The surface this binder covers is the edge of a β-strand and the helix lying beside it, with hydrophobic side chains between them and charged ones around the rim. It belongs to the ribosome hibernation promoting factor of Chlamydiota, and the binder is a nanobody, numbered sequentially along its chain. Every structure and binding effect described here is computed rather than measured.

Target sequence: MVDKSKFENEGYTLDITGKNLTITDAIKTHVVEKLSKIEKFTNNILEVVVMLEVQKLAHTASIVMKFLHFRIQVHATTVDLYAAIDGAFQKLTKLIRKYKSKLQDHKAKDVSSIDMRVHVLKPIDELEDINDEIEKANLEEELKKYKIPEVVAKETLPLKMLTQDEAIMKLELSGDHFLIYKEEEDQKLKVIYKRDEDHLGIVEIEK

Starting nanobody: EVQLVESGGGLVQAGGSLRLSCVASGINISDDVMAWYRQPPGNERDWVATIGIRPFYYADSVKGRFTVSRDNAKNTLYLQMNSLEPEDTATYYCWDDSNKIWGQGTLVTVSS

Backbone model:
């Protein structure tokens, strides 16, 4: 009566998309096999999205793995698609192992709302087929120099209170170039960012 | 004497549901990459869904209608098919990608 009503870890969705390539059955199986090995190190996966892209000779695999309170994003680019997939999963595995104990204990608290404007850039002309036939070559070339991206969406993201170590972890896990946070120890607003491949910077923002 | 045996196929009206089973014998499928394929009459086999230990990955044509699952205690793979359409008519096959073994198939016919 009670024996099968309490299954935990029922699974998560996987989506694989391709740009300039076909997602073959061999690719599907390879990705699923790699995920099965990672699951031995973590149980709390909610969703995985894999994007595979070929651009000339560059094969890029990008993986977003979502958990309840954070996400991990990695990518790898090689001259071979399967090597790119394997490299991305290798980076993902390293991050999961590095932060395994902290992933369950981390609690970030919201302290205020900050409007983070998301600029989704669209071509100005949604009638491009018709308008492209009316070419004013000299005028269009000069107008390209002054073309201003349009804001098509606005988001509000919560400001997180983090220690420096937590901010480093979140930046590394997200794959983003920067993270805005409030430092737990001194209560100051800070931006942590990737300065170059080997260094991070922390900017203290004045009130 | 390793085999996969599908069952649960049959005739169903559009909008109906069926659950297919694939029982493995001679091997343990608990950690295997398993899949469902289907072969519509007069056509080649098409991929339907793949399951690893936890991830589920579905063909776009069946997303939201079909659910793949596994019962390790019974060494059985399932395919729950809901909101069936006549285009789902096919012979459905179980595939163990880890061992490269096909089942014998079970026929699903969806009538309008």
């Amino acid at each position: 009566m009670v024996d099968k009503s309490k299954f935990e870890n029922e699974g998560y969705t996987l989506d694989i998309t391709g740009k300039n390539l076909t997602i073959t059955d061999a690719i599907k199986t390879h990705v699923v096999e790699k995920l099965s090995k990672i699951e031995k190190f973590t149980n709390n996966i909610l969703e995985v999205v894999v994007m595979l892209e070929v651009q000339k000779l560059a094969h890029t695999a990008s993986i977003v793995m979502k958990f309840l309170h954070f996400r991990i994003q990695v990518h790898a680019t090689t001259v071979d698609l399967y090597a790119a997939i394997d490299g991305a999963f290798q980076k993902l595995t390293k991050l999961i192992r590095k932060y395994k104990s902290k992933l369950q204990d981390h609690k970030a608290k919201d302290v205020s709302s900050i409007d983070m404007r998301v600029h989704v850039l669209k071509p100005i002309d949604e009638l491009e087929d018709i308008n492209d036939e009316i070419e004013k070559a000299n005028l269009e070339e000069e107008l390209k120099k002054y073309k201003i991206p349009e804001v098509v969406a606005k988001e509000t993201l919560p400001l997180k209170m983090l220690t420096q170590d937590e901010a480093i972890m979140k930046l590394e896990l997200s794959g983003d170039h920067f993270l805005i946070y409030k430092e737990e120890e001194d209560q100051k607003l800070k931006v942590i960012y990737k300065r170059d491949e080997d260094h991070l910077g922390i900017v203290e923002i004045e009130k | 004497e390793v085999q996969l045996v599908e069952s649960g196929g049959g005739l169903v009206q559009a909008g109906g549901s069926l659950r297919l089973s694939c029982v493995a014998s001679g091997i343990n499928i608990s950690d295997d990459v398993m899949a469902w394929y289907r072969q519509p009459p007069g056509n080649e086999r098409d991929w339907v869904a793949t399951i690893g230990i936890r991830p589920f990955y579905y063909a776009d044509s069946v997303k939201g209608r079909f659910t793949v699952s596994r019962d390790n205690a019974k060494n059985t793979l399932y395919l729950q098919m809901n909101s069936l359409e006549p285009e789902d008519t096919a012979t459905y096959y179980c595939w163990d990608d880890s061992n490269k073994i096909w089942g014998q198939g079970t026929l699903v016919t969806v009538s309008s």

At the start, the nanobody's CDR2 loop runs along the target's strand, pairing backbone to backbone with Tyr12 and Leu14. Its Val33 in CDR1 and Asp97 in CDR3 face the helix. From the framework, Tyr37 hydrogen-bonds to the target's Asp25, Trp47 rests against Lys28, and Lys63 forms a salt bridge with Asp15. This design is the current lead until a variant outperforms it.

Would changing isoleucine 53 to tyrosine and tyrosine 57 to glutamine, both in CDR2, be a gain or a loss for binding?

Result: A large predicted loss. In the current lead, Ile53 sits against the target's Ser36, while Tyr57 covers Leu14, Asp15, Ile16 and Lys28. The variant cannot be placed reliably on the target. Losing the broad ring at 57 may be responsible, but so may the added bulk at 53.

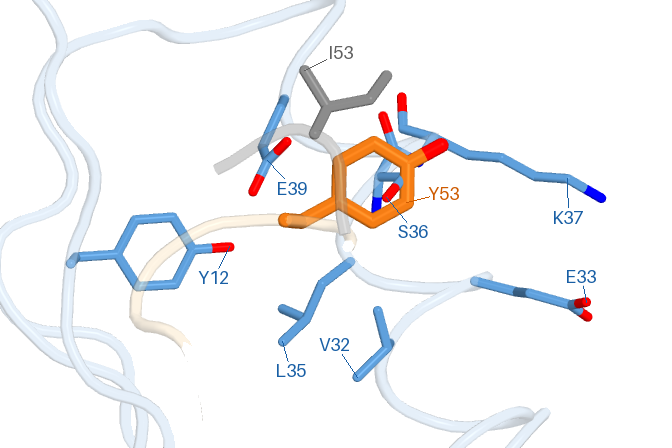
Isoleucine 53 to tyrosine, laid onto the earlier pose near Ser36 and Glu39, with the old side chain gray, the new one orange and target residues blue. Throughout, dashed lines are the polar contacts of just the one model drawn; the text follows the consensus of the predictions, so the two can differ.

Does isoleucine 53 to asparagine undermine what the current lead does well?

Result: No, it is predicted to build on it, and Asn53 is carried forward. Isoleucine touched the target's Ser36 and made a backbone hydrogen bond to it; asparagine only grazes Glu39. The binder's Val33 also leaves Thr29, and its Arg54 loses a backbone hydrogen bond to Glu39. These losses do not explain the gain, though a small polar residue may suit this polar rim.

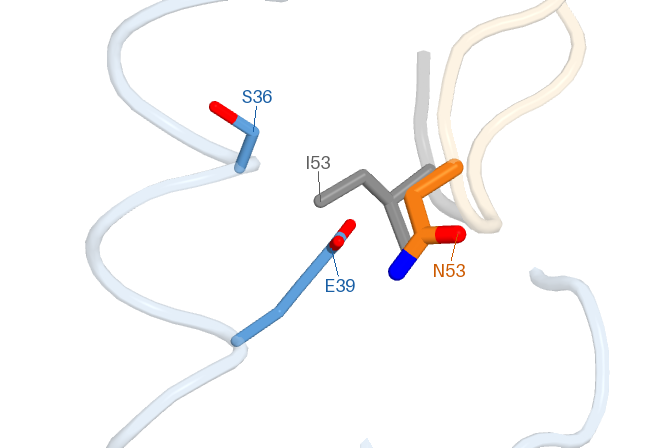
Isoleucine 53 to asparagine, with the target's Ser36 and Glu39.

What happens to complex formation with tyrosine 57 to asparagine and, in CDR3, aspartate 97 to asparagine?

Result: It is predicted to be strongly disfavoured. Asp97 lay against the target's Thr29, near the like charge of Glu33, and Tyr57 covered Leu14 and Ile16. No dependable binding arrangement emerges. A short polar residue at 57 would probably leave that hydrophobic patch bare, although the two substitutions are not separated here.

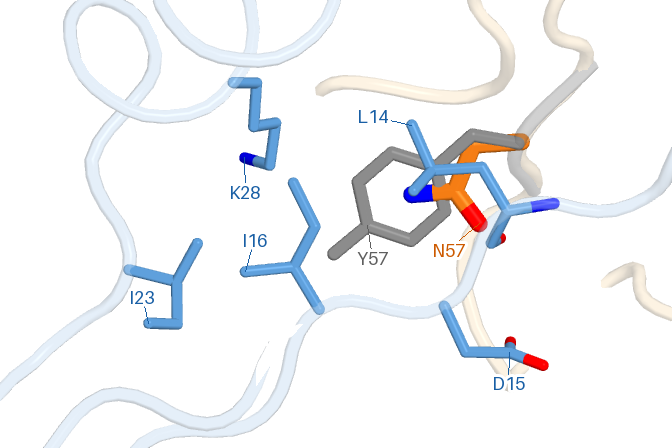
Tyrosine 57 to asparagine, laid onto the earlier pose beside the target's Leu14, Ile16 and Lys28.

Which binds more strongly, the current lead or a variant with phenylalanine 56 to arginine and tyrosine 57 to methionine in CDR2?

Result: The variant is predicted to be stronger, and both substitutions are kept. Arg56, like phenylalanine, touches the target's Gly11 and pairs through its backbone with Tyr12 and Leu14. Met57 gives up the Asp15 contact and the hydrogen bond to Ile16's backbone, but still covers Leu14, Ile16 and Lys28. The binder's Val33 regains Thr29. Arginine may suit the acidic surroundings, and flexible methionine the hydrophobic patch; neither can be credited alone.

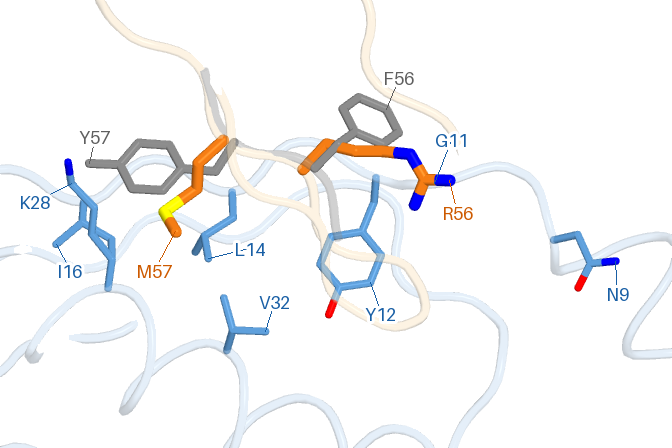
Phenylalanine 56 to arginine and tyrosine 57 to methionine, with the target's Gly11, Tyr12, Leu14, Ile16 and Lys28.

Does asparagine 28 to threonine, in CDR1, favour binding or disfavour it?

Result: Neither, the prediction suggests, so the current lead stays. Neither side chain makes lasting contact with the target, which probably explains the indifference.

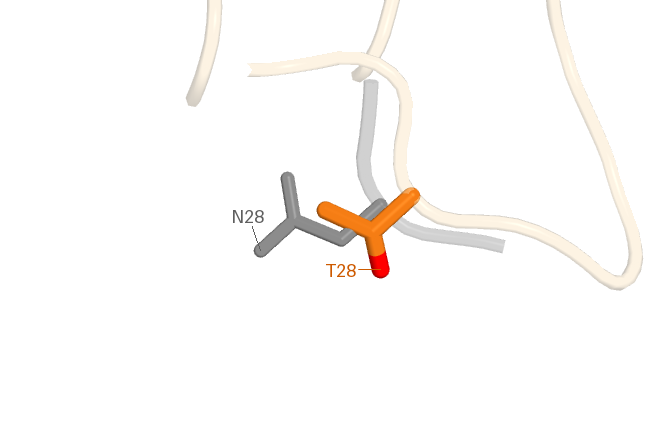
Asparagine 28 to threonine, with no target residue close enough to be drawn.

If aspartate 97 to arginine went into CDR3, would the complex be more or less stable?

Result: Less stable, as modelled. Arginine turns the like-charge pairing with the target's Glu33 into a salt bridge and still touches Thr29, but loses aspartate's hydrogen bond to that threonine. Elsewhere, the binder's Asn53 gains a hydrogen bond to Glu39, while its Val33 leaves Thr29. The new salt bridge apparently does not repay the poorer fit around Thr29.

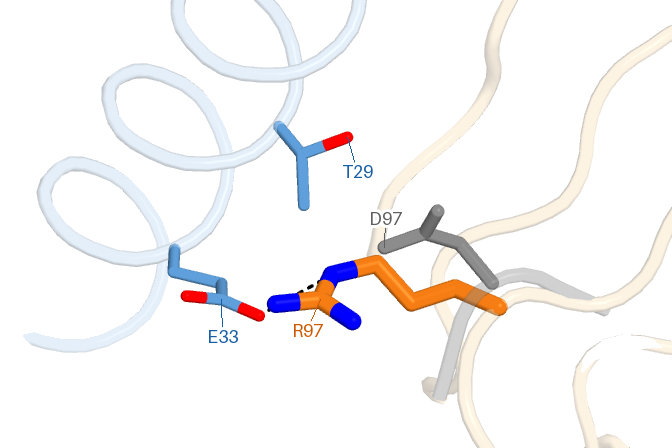
Aspartate 97 to arginine, with the target's Thr29 and Glu33.

Would valine 33 to leucine in CDR1, with proline 55 to isoleucine in CDR2, be a gain or a loss?

Result: A large computed loss. Val33 rested on the target's Thr29 and Val32, and Pro55 nestled among Tyr12, Leu14, Val32 and Leu35. The variant's position is too uncertain to read contacts from. Both substitutions stay hydrophobic, so the trouble may be shape, at either site or both.

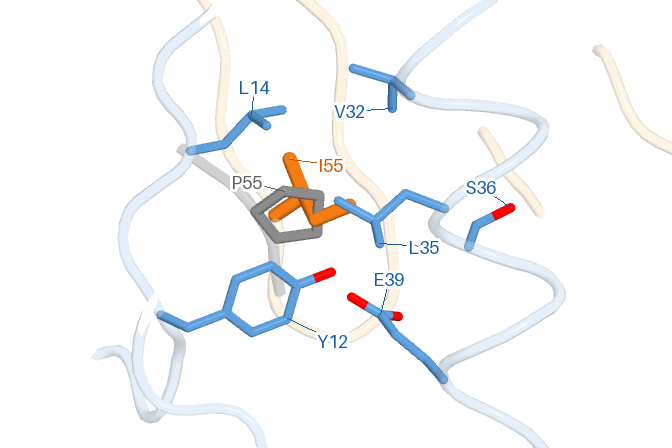
Proline 55 to isoleucine, with the target's Tyr12, Leu14, Val32 and Leu35.

Does methionine 57 to serine, in CDR2, undermine the current lead?

Result: Yes, it is predicted to undermine it severely. Methionine spanned the target's Leu14, Ile16 and Lys28; with serine, the nanobody finds no convincing placement. This substitution comes alone, so position 57 clearly matters, probably because serine is too short and polar to cover that patch.

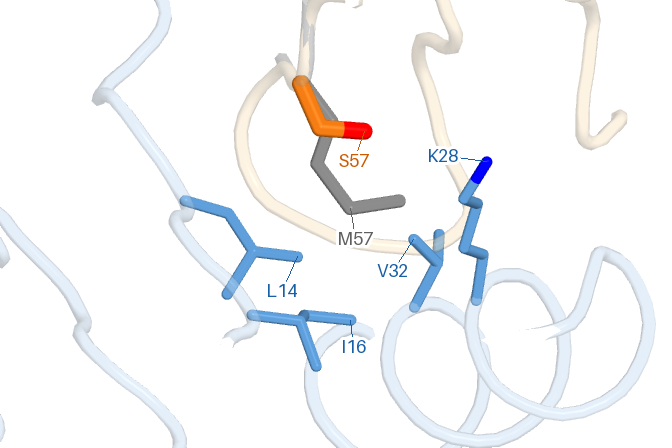
Methionine 57 to serine, laid onto the earlier pose beside the target's Leu14, Ile16 and Lys28.

How does complex formation respond to proline 55 to isoleucine with methionine 57 to phenylalanine, both in CDR2?

Result: It is predicted to be strongly disfavoured. Ile55 keeps proline's neighbours and adds the target's Glu39, and Phe57 touches the same residues as methionine. The binder's Val33 and Asp97, however, both lose their close contact with Thr29. The substitutions may loosen the hold on the helix, but the contacts hardly explain so large a drop.

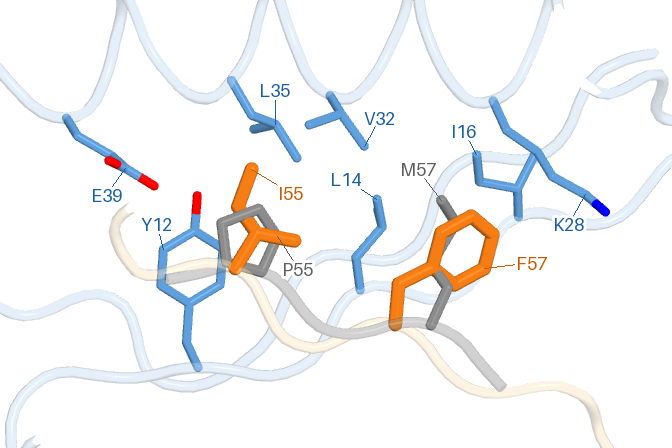
Proline 55 to isoleucine and methionine 57 to phenylalanine, with the target's Tyr12, Leu14, Ile16, Lys28 and Leu35.

Which binds more strongly, the current lead or a variant with glycine 52 to asparagine and arginine 56 to proline in CDR2?

Result: The current lead, by a wide predicted margin. Gly52 just brushed the target's Val32, while Arg56 paired with the backbone of Tyr12 and Leu14. The variant yields no trustworthy arrangement. Proline has no backbone NH to donate and would be expected to disrupt that pairing, though Asn52 may contribute too.

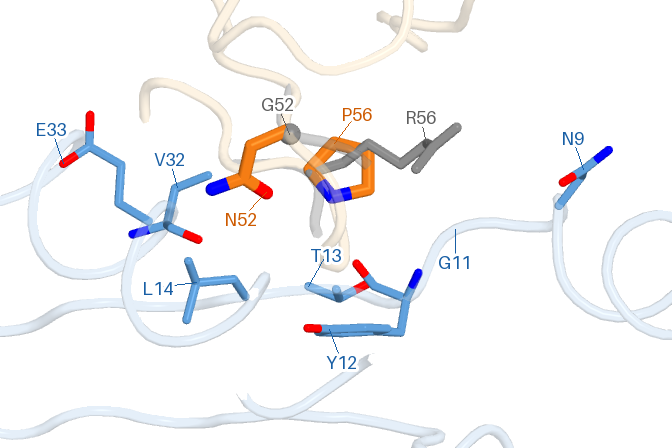
Glycine 52 to asparagine and arginine 56 to proline, laid onto the earlier pose near the target's Tyr12, Leu14 and Val32.

Does proline 55 to isoleucine, together with aspartate 97 to asparagine, favour binding or disfavour it?

Result: It strongly disfavours it in the prediction. Asn97 trades the hydrogen bond to the target's Thr29 for one to Glu33, and Ile55 lacks proline's contact with Leu35. The binder's Val33 moves from Thr29 to Glu33, and its Trp47 and Thr50 gain contacts on the helix. Meanwhile its Arg54 and Arg56 both lose their backbone hydrogen bonds to Tyr12. That frayed strand pairing is a plausible cause, whichever substitution brings it about.

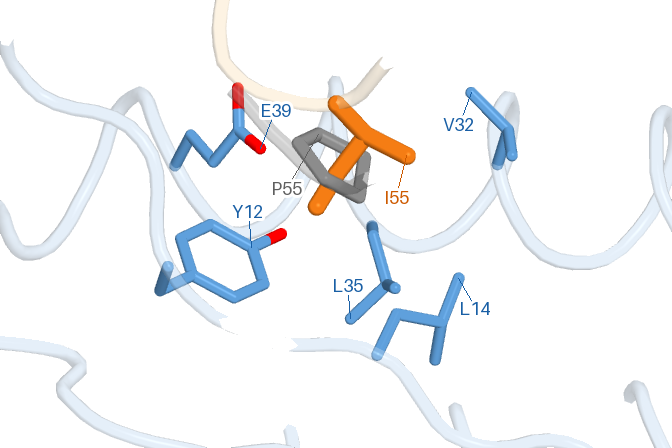
Proline 55 to isoleucine, with the target's Tyr12, Leu14, Val32 and Leu35.

With glycine 52 to methionine in CDR2, would the complex be more or less stable?

Result: Less stable, by computation. Methionine makes full contact with the target's Val32, which glycine only skimmed, but the nanobody shifts. Its Val33 leaves Thr29 and Val32, and its Tyr37 loses the hydrogen bond to Asp25. In this loop, the long side chain seems to gain its contact by displacing others.

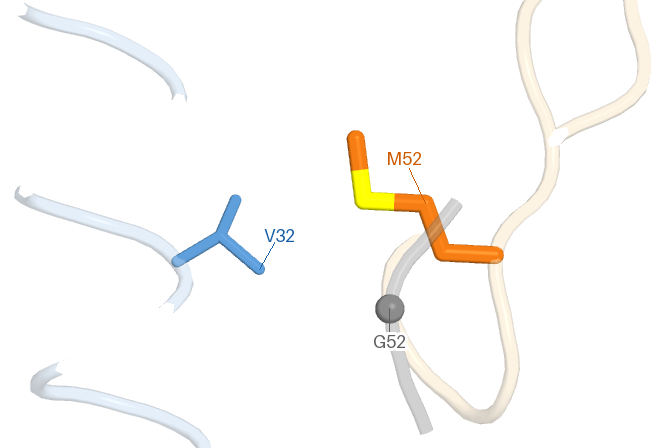
Glycine 52 to methionine, with the target's Val32.

Would valine 33 to phenylalanine in CDR1, with arginine 54 to tyrosine in CDR2, be a gain or a loss?

Result: A large predicted loss. Val33 met the target's Thr29 and Val32. Arg54 lay against Tyr12, Glu39 and Asn43, hydrogen-bonding to the backbone of Thr42 and Asn43. The variant has no well-defined place on the target. Phenylalanine may crowd the helix, and tyrosine may fail to replace arginine's hydrogen bonds; the pair cannot tell us which.

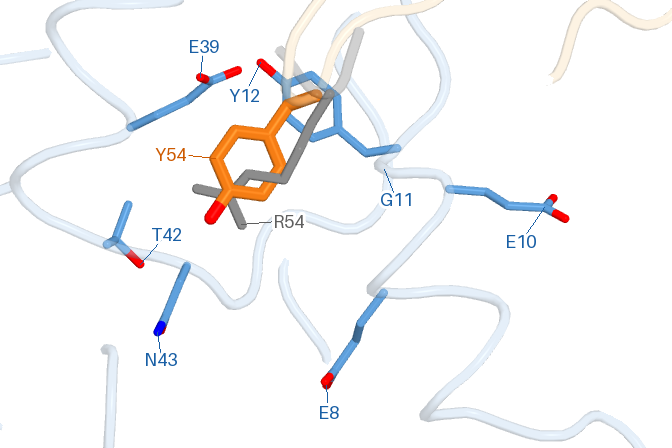
Arginine 54 to tyrosine, with the target's Tyr12, Glu39, Thr42 and Asn43.

Does glycine 52 to leucine with proline 55 to isoleucine, both in CDR2, undermine the current lead?

Result: No, it is predicted to build on it, and both are carried forward. Leu52 settles against the target's Val32 and Ser36, where glycine offered almost nothing. Ile55 keeps Tyr12, Leu14, Val32 and Leu35 and adds Ser36 and Glu39. The binder's Met57 now reaches Val32 too, although its Val33 leaves Thr29 and Val32 and its Arg54 leaves Glu39. CDR2 appears to fill the space between strand and helix more completely. Since Ile55 fared badly with other partners, its value may depend on Leu52, but neither is tested alone.

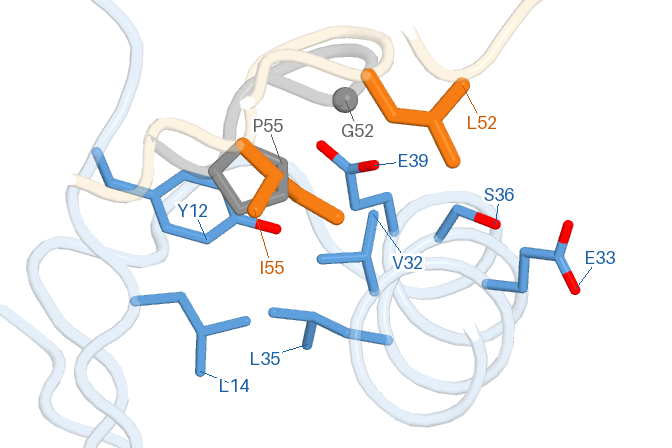
Glycine 52 to leucine and proline 55 to isoleucine, with the target's Tyr12, Leu14, Val32, Leu35 and Ser36.

What do isoleucine 55 to valine and arginine 56 to lysine, both in CDR2, do to complex formation?

Result: They are predicted to disfavour it. Val55 keeps most of isoleucine's neighbours, but meets the target's Glu39 through a backbone hydrogen bond instead, and the binder's Met57 loses Val32. Lys56 preserves the strand pairing but lacks the hydrogen bond that arginine now makes to Asn9's backbone. Both substitutions are conservative, yet either may cost some reach.

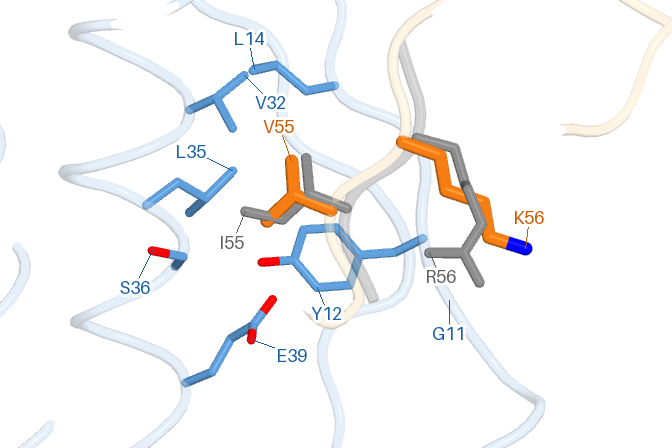
Isoleucine 55 to valine and arginine 56 to lysine, with the target's Tyr12, Leu14, Val32 and Glu39.

Which binds more strongly, the current lead or a variant with valine 33 to serine in CDR1 and arginine 54 to valine in CDR2?

Result: The current lead is predicted to be far stronger. Val33 only grazed the target's Glu33, and serine makes no lasting contact. Val54 keeps the backbone pairing with Tyr12 and touches Gly11 and Glu39, but loses arginine's hold on Asn43. The binder's Arg56 gains a hydrogen bond to Glu10's backbone, while its Tyr37 loses the one to Asp25, Trp47 leaves Lys28, and Leu52 leaves Ser36. Together the substitutions seem to loosen the grip along the helix.

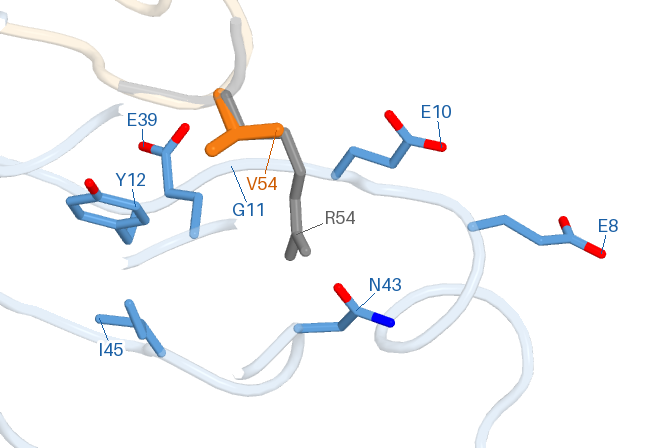
Arginine 54 to valine, with the target's Gly11, Tyr12, Glu39 and Asn43.

Does arginine 56 to alanine, in CDR2, favour binding or disfavour it?

Result: It is predicted to disfavour it. The backbone pairing with the target's Tyr12 and Leu14 survives, and the binder's Arg54 picks up Gly11, but the hydrogen bond to Asn9's backbone disappears. Arginine's side chain therefore matters, perhaps through that bond and through its charge near Glu8 and Glu10.

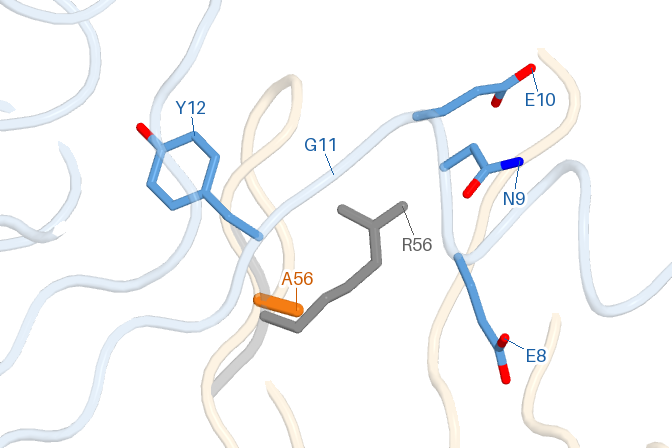
Arginine 56 to alanine, with the target's Glu8, Asn9, Glu10 and Tyr12.

The best design overall carries Leu52, Asn53, Ile55, Arg56 and Met57, all in CDR2. It is predicted to bind far better than the starting nanobody, with a confidently modelled interface.

Final sequence: EVQLVESGGGLVQAGGSLRLSCVASGINISDDVMAWYRQPPGNERDWVATILNRIRMYADSVKGRFTVSRDNAKNTLYLQMNSLEPEDTATYYCWDDSNKIWGQGTLVTVSS

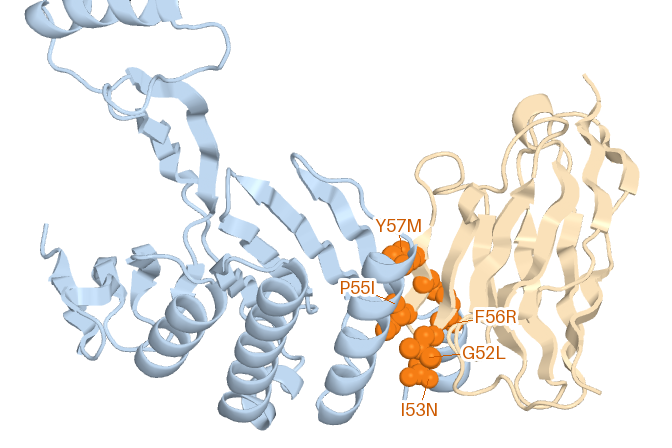
The whole final complex, with the target pale blue, the binder pale orange and the side chains that differ from the start as orange spheres.

What, then, does this target want? The predictions favour a CDR2 whose backbone at positions 54 and 56 pairs with the target's Tyr12 and Leu14. They favour arginine at both, reaching the backbone of Asn43 and Asn9 respectively, although the evidence at 54 comes only from paired substitutions. Between strand and helix they favour aliphatic side chains: leucine 52 and isoleucine 55 together around the target's Val32, and methionine 57 over Leu14 and Ile16. At binder position 53, asparagine is preferred to isoleucine. Around this core, the binder keeps Tyr37 on Asp25, Trp47 on Lys28, Lys63 on Asp15 and Asp97 on Thr29.

The predictions argue against small polar residues at binder position 57, alanine and probably proline at 56, methionine at 52 beside Pro55, and arginine at 97 despite its salt bridge. Every variant that replaces the binder's Val33 also fares badly, though always with a second substitution. Above all, they favour adding contacts only where the strand pairing and the framework's hold on the helix survive.